Redesigning a minibinder against pyridoxamine 5'-phosphate oxidase

The target is pyridoxamine 5'-phosphate oxidase from Actinomycetes.

Target sequence: MTDEEVRAFLTDQMTVNCATAGRNGRPHLVSLWYVSVGDELHGWTYARSQKARNLERDPRATLLVEDGVQYHELRGVMMECDVEFVRGDELIELAVSLFARYAGTGPEVREMIEKQAPKRVGLRFRPTRIVSWDHRKLGGVY

Starting binder: QPMSEELLEKAEKIKEMHAAIKENGDDGSDPDDGLEMVENAFLDVIEENPENREEILSMFIAMINS

Here is the predicted structure of the unmutated complex.
């Protein structure tokens, strides 16, 4: 994919697979919601989640977004990322942008975000390496 | 548009799963990625049902605040 195609793909997708370094080097892998902001992906998670504890120890994540069912339709983006934690008022605004994408931005949503914020941490994923593929460009050549 | 009975039942099942995970959590336990996965499943229901978004969102907010 071109850089423009990667940005469009990441904007259209909703969840990302997030790999973090667990204890003894075992990868921890779960999905989470995200929003694209500039060249970054943003999300939030429970502050005591396994992924958050892994990132406190080693602030590196590998992200994967993919779609397609048949081999010739497969596409995806893999990103090696540095991760920054977001707390306080900045966390509130990150979560507002995240919910605006999927659910809305009304006062009820903001109130819920404010109630949840003490239990959560924001994640800013900054890609350091990007690899992408789009099998639809192969014209049926595997 | 009114929510279908099937959609209401799906939302209630997800709410019950969320409550069960909360209740079965260990005292002083580490954060539970399971809660987050169930919450994300509820948000997927909102996205899949735009005609009922406001009502499903209200159910989600009530669940997460409970």
């Amino acid at each position: 994919m071109t850089d423009e195609e990667v940005r469009a793909f990441l904007t259209d997708q909703m969840t990302v697979n997030c790999a973090t370094a667990g204890r003894n080097g075992r990868p921890h892998l779960v999905s989470l919601w995200y929003v694209s902001v500039g060249d970054e992906l943003h999300g939030w998670t429970y502050a005591r989640s396994q992924k958050a504890r892994n990132l406190e120890r080693d602030p590196r994540a590998t992200l994967l977004v993919e779609d397609g069912v048949q081999y010739h339709e497969l596409r995806g983006v893999m990103m090696e990322c540095d991760v920054e934690f977001v707390r306080g008022d900045e966390l509130i605004e990150l979560a507002v942008s995240l919910f605006a994408r999927y659910a809305g931005t009304g006062p009820e949503v903001r109130e819920m975000i404010e109630k949840q914020a003490p239990k959560r941490v924001g994640l800013r994923f900054r890609p350091t390496r990007i690899v992408s593929w789009d099998h639809r460009k192969l014209g049926g050549v595997y | 548009q009114p929510m279908s009975e099937e959609l209401l039942e799906k939302a209630e099942k997800i709410k019950e799963m969320h409550a069960a995970i909360k209740e079965n959590g260990d005292d002083g336990s580490d954060p539970d990625d399971g809660l987050e996965m169930v919450e994300n499943a509820f948000l997927d229901v909102i996205e899949e049902n735009p005609e009922n978004r406001e009502e499903i969102l209200s159910m989600f907010i009530a669940m997460i605040n409970s």

All structures and binding outcomes described here are computed, and none has been measured.

The first step, E36Y + I64Q, is predicted to impair binding. In the starting binder, E36 on helix 2 hydrogen bonds to the target's T45, rests against T45 and Y46, and forms a salt bridge with K51. Binder I64, on helix 3, lies against target M112 and Q116. The variant cannot be placed reliably. Tyrosine gives up a charge and glutamine gives up hydrophobic surface, so either could be responsible.

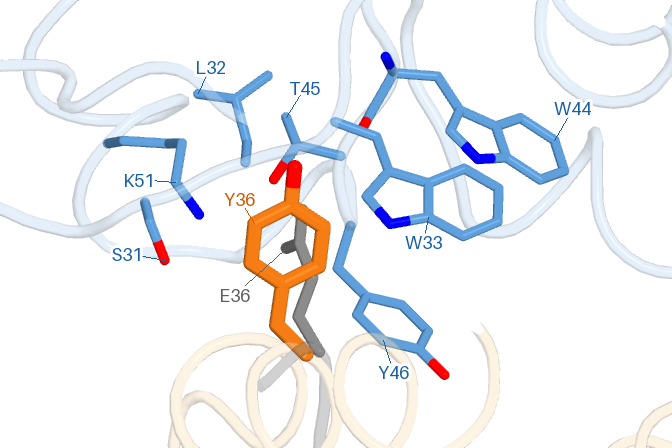
E36Y, laid onto the earlier design's pose near target T45, Y46 and K51, with the old side chain gray, the new one orange and target residues blue. These views use one predicted model apiece and draw its polar contacts as dashes; a bond that most other predictions lack is treated as absent in the text.

D30E + L57G comes out neutral in the prediction. The binder's loop residue 30 trades a salt bridge with target R53 for a glancing approach to R48 and R53. Glycine at 57 loses leucine's packing against target A103 and V109, only grazing Y102 and A103. Neither original contact seems essential, and the starting binder remains the current lead.

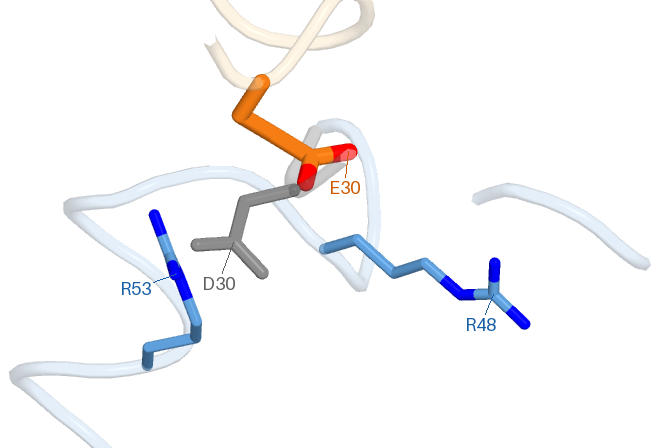
D30E with target R48 and R53.

With D33E + N65L, the binder is more likely to bind, by the model. Binder D33 already pairs with target K51 and hydrogen bonds to H28. The longer glutamate keeps the salt bridge, hydrogen bonds to the backbone of Q50 and K51, and lies along H28, S49 and Q50. Leucine at 65 adds target M112 to the existing K115 contact, a sensible hydrophobic match. Binder E36 also gains a hydrogen bond to the target's Y46 backbone. Either replacement could be helping, and both enter the current lead.

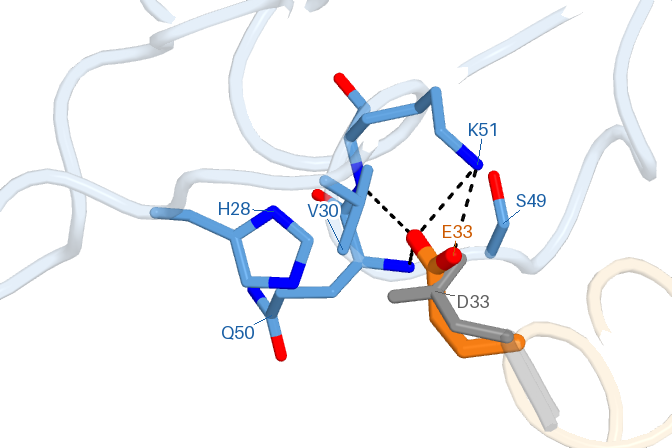
D33E with target H28, S49, Q50 and K51.

The next step, N24A + D32S, is computed to make little difference and is not kept. Binder position 24, on helix 1, has no lasting target contact with either side chain. Serine at 32 still sits against target Y46 and S49 but loses aspartate's salt bridge to R48, which suggests that this charge pair is dispensable.

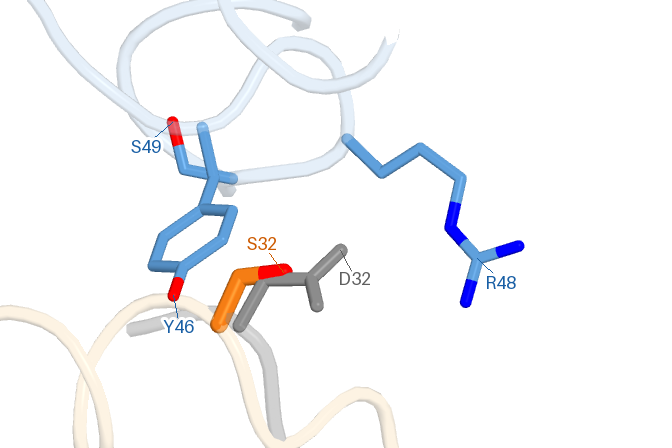
D32S with target Y46, R48 and S49.

M37R is predicted to be beneficial and joins the current lead. Neither methionine nor arginine at this helix 2 position makes steady contact with the target. Binder E47 newly touches target W33, but the contacts do not really explain the gain.

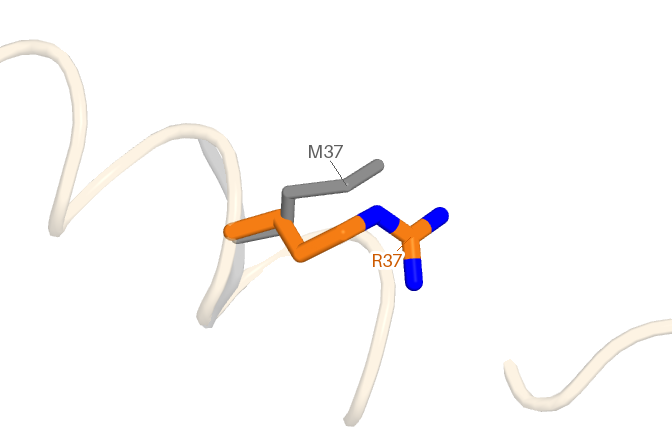
M37R, with no target residue close enough to be drawn.

E36R + D44T + E47N ranks far lower, and the model finds no dependable binding arrangement. Before these replacements, binder D44 only brushes target W33, while E47 lies against M14 and W33. The likeliest culprit is arginine at 36, which removes the glutamate's network with target T45, Y46 and K51 and would bring a positive charge toward that lysine. The other replacements may contribute too.

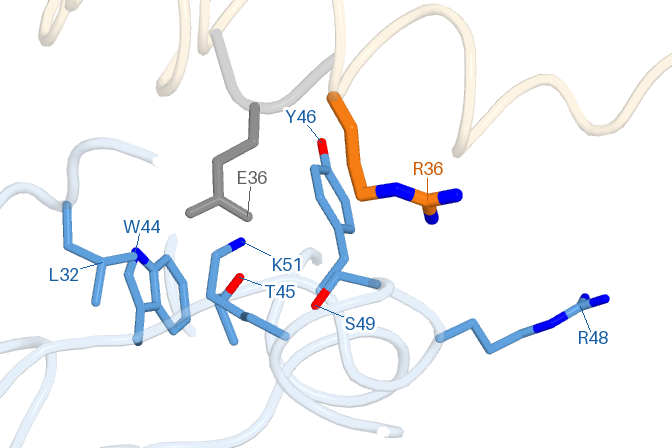
E36R with target T45, Y46, R48 and K51.

D32E + E33N is computed to be strongly unfavorable. Glutamate at binder position 32 preserves the salt bridge to target R48 and the packing on Y46 and S49. Asparagine at 33 hydrogen bonds to target H28 and K51, but loses the salt bridge and the backbone bonds that glutamate made. The bond from binder E36 to the target's Y46 backbone and the salt bridge from binder D30 to target R53 also disappear. This points toward position 33, without isolating it.

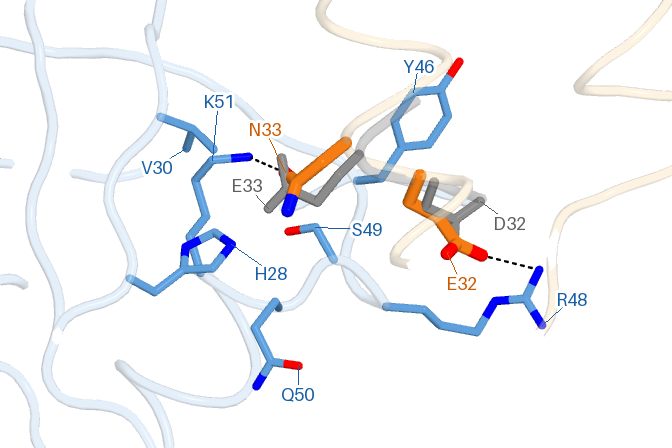
D32E + E33N with target H28, Y46, R48, Q50 and K51.

The model finds R53K + I61T less likely to bind. On the binder's helix 3, lysine at 53 touches target A103 just as arginine does. Threonine at 61 keeps isoleucine's neighbors, target E108, V109 and M112, and adds a hydrogen bond to E108, as does binder S58. Plausibly, exposed hydrogen bonds are poor compensation for less hydrophobic bulk against valine and methionine.

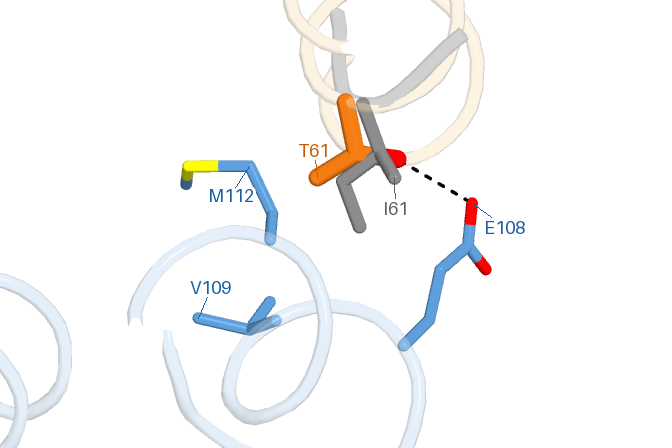
I61T with target E108, V109 and M112.

S29G + D32Y is predicted to improve binding. Binder position 29 stays out of steady contact, although glycine may alter the loop, where D30 now touches target Q50. Tyrosine at 32 exchanges the R48 salt bridge for packing across target Y46, R48 and S49. A broad ring suits aromatic and arginine neighbors, and since serine was tolerated here, coverage may matter more than charge. Both replacements carry forward, with the credit undivided.

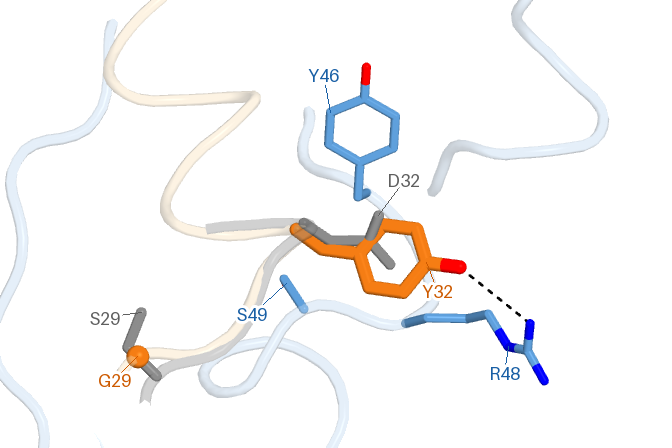
S29G + D32Y with target Y46, R48 and S49.

N40M leaves the ranking about where it is. Binder N40 rests on target W33, and methionine extends that contact to T15, S31 and L32. Meanwhile binder I46 loses touch with target A103. The wider footprint brings no net predicted benefit, so asparagine stays.

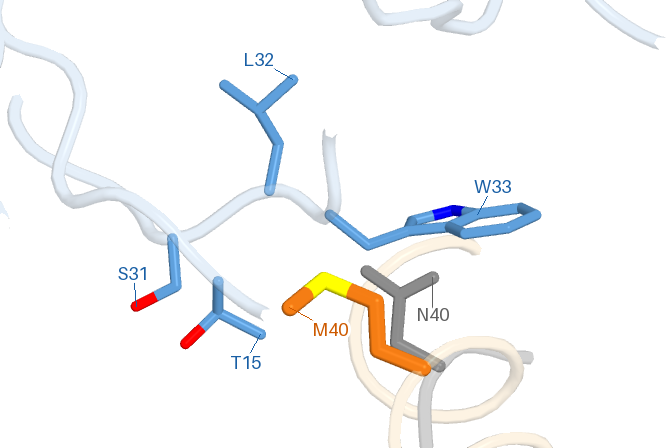
N40M with target T15, S31, L32 and W33.

E33N + L35I + N40I is predicted to be deleterious. Asparagine at binder position 33 now just leans on target V30, without the K51 salt bridge or the backbone bonds. Isoleucine at 35 still meets target Y46, though binder E39 stops packing there. Isoleucine at 40 adds target T15 and S31 to W33, and binder E47 leaves target M14 and pairs with R101. Losing E33 is again the most evident cost, but the companion replacements cloud the comparison.

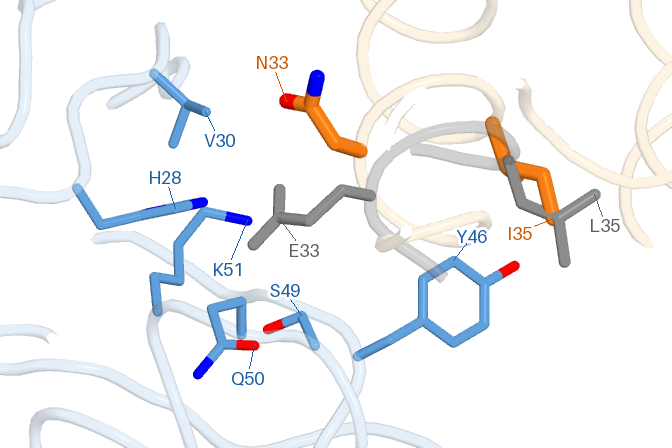
E33N + L35I with target V30, Y46, Q50 and K51.

For L35R + E36L + F60L, the computed outcome is very unfavorable, and no convincing complex emerges. In the current lead, binder L35 covers target Y46 and F60 meets target F99. Leucine at 36 can supply neither glutamate's side-chain hydrogen bonding nor its charge. Every variant lacking E36 has lost a reliable pose, although each carries other replacements as well.

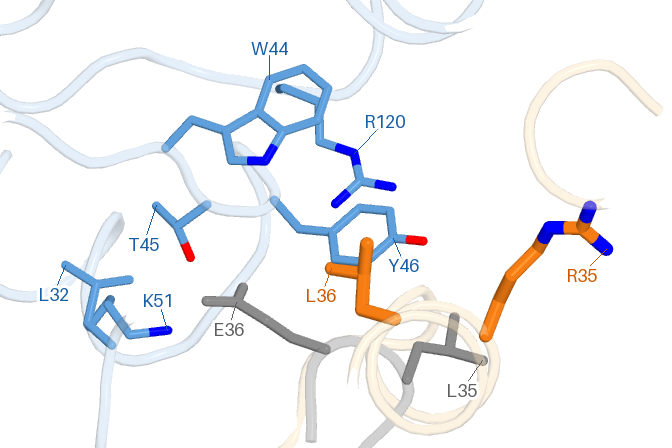
L35R + E36L, laid onto the earlier design's pose, with target T45, Y46, K51 and R120.

E33D + F60M ranks lower than the current lead. Aspartate at binder position 33 keeps the salt bridge to target K51 and contacts H28 and V30, but misses the backbone of Q50 and K51. That suggests reach matters as well as charge. Methionine at 60 still touches target F99, though without an aromatic ring, and may share the blame.

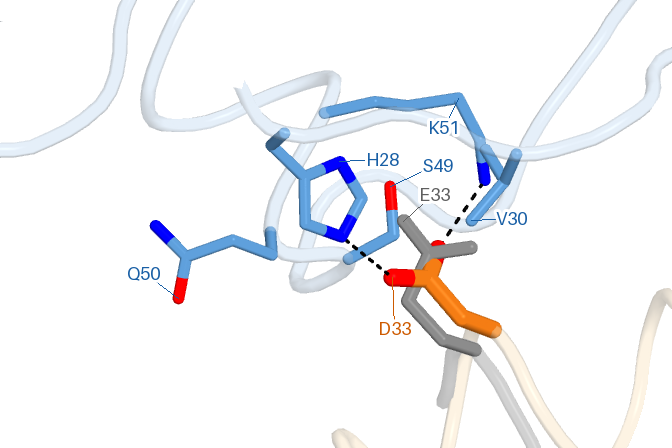
E33D with target H28, V30, Q50 and K51.

H18L + E33Y + I46V is predicted to impair binding severely, leaving the binder's placement uncertain. Beforehand, binder H18 only skims target Y46, and binder I46 sits on target A103. The probable problem is tyrosine at 33, a bulky, uncharged ring where glutamate met target K51 and the adjoining backbone, though the other replacements cannot be excluded.

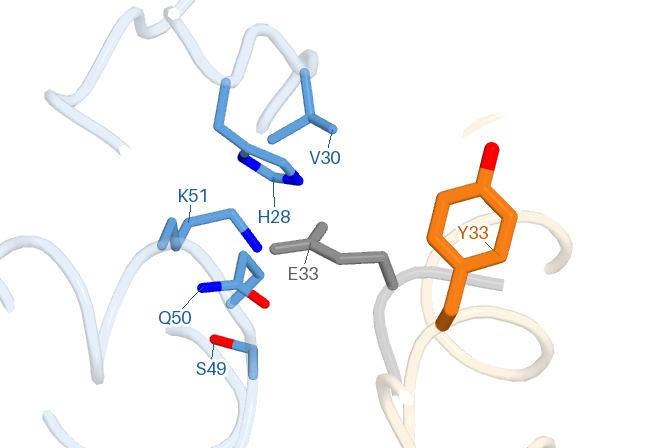
E33Y with target H28, S49, Q50 and K51.

L43I on its own is predicted to be neutral. Isoleucine at this helix 2 position keeps leucine's contact with target W33 and adds F99, while binder D30 slips off target Q50. Either aliphatic side chain appears to suit this aromatic patch, and the current lead is unchanged.

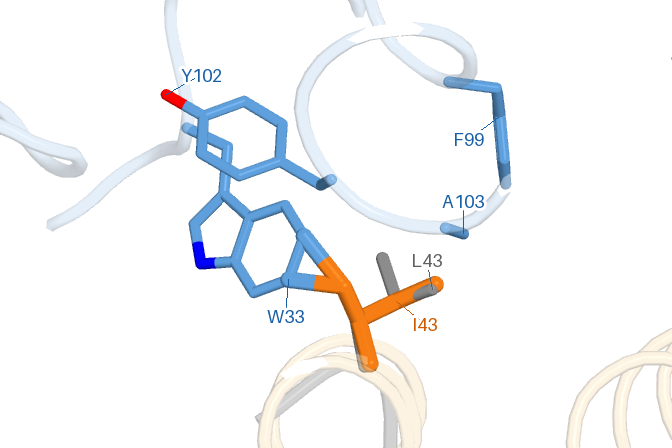
L43I with target W33, F99 and Y102.

L43I + D44A + E47Y is computed to be favorable. Binder I43 now meets target W33, F99 and Y102. Alanine at 44 settles against W33, which aspartate hardly reached, and tyrosine at 47 adds target Y102 to the M14 contact. Exchanging acids for less polar side chains makes sense on this hydrophobic surface. Because L43I alone is neutral, the gain probably needs D44A, E47Y or both. All three are kept.

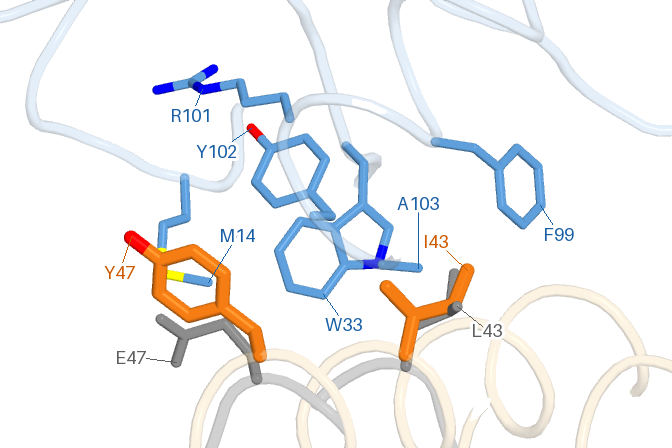
L43I + E47Y with target M14, W33, F99 and Y102.

That variant is the best overall, ranking far above the start with a confidently predicted interface. It carries S29G + D32Y + D33E + M37R + L43I + D44A + E47Y + N65L.

Final binder: QPMSEELLEKAEKIKEMHAAIKENGDDGGDPYEGLERVENAFIAVIYENPENREEILSMFIAMILS

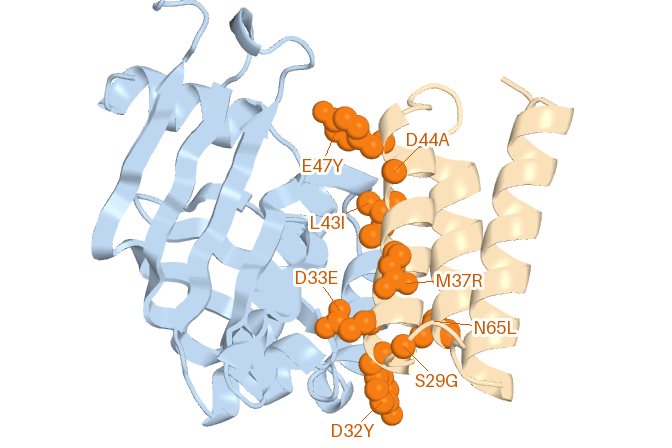
The whole final complex, with the target pale blue, the binder pale orange and side chains that differ from the start as orange spheres.

Against this target, the predictions favor glutamates at binder positions 33 and 36, both pairing with target K51 and reaching nearby backbone. Around target Y46, the best design has an aromatic residue at 32, leucine at 35, and a glutamate at 39 that also pairs with target R120. The target's patch of M14, W33, F99 and Y102 appears to suit an aliphatic residue at binder position 43, a small one at 44 and an aromatic at 47. On helix 3, the predictions favor keeping binder F60 against target F99 and hydrophobic side chains at 61, 64 and 65 around target M112. Arginine at 37 is favored for reasons that remain unclear.

The model's results argue against shortening or neutralizing binder E33, replacing E36, or making position 61 polar, though all of these were tried only in combination. Extra contacts alone, as at binder position 40, do not ensure better predicted binding.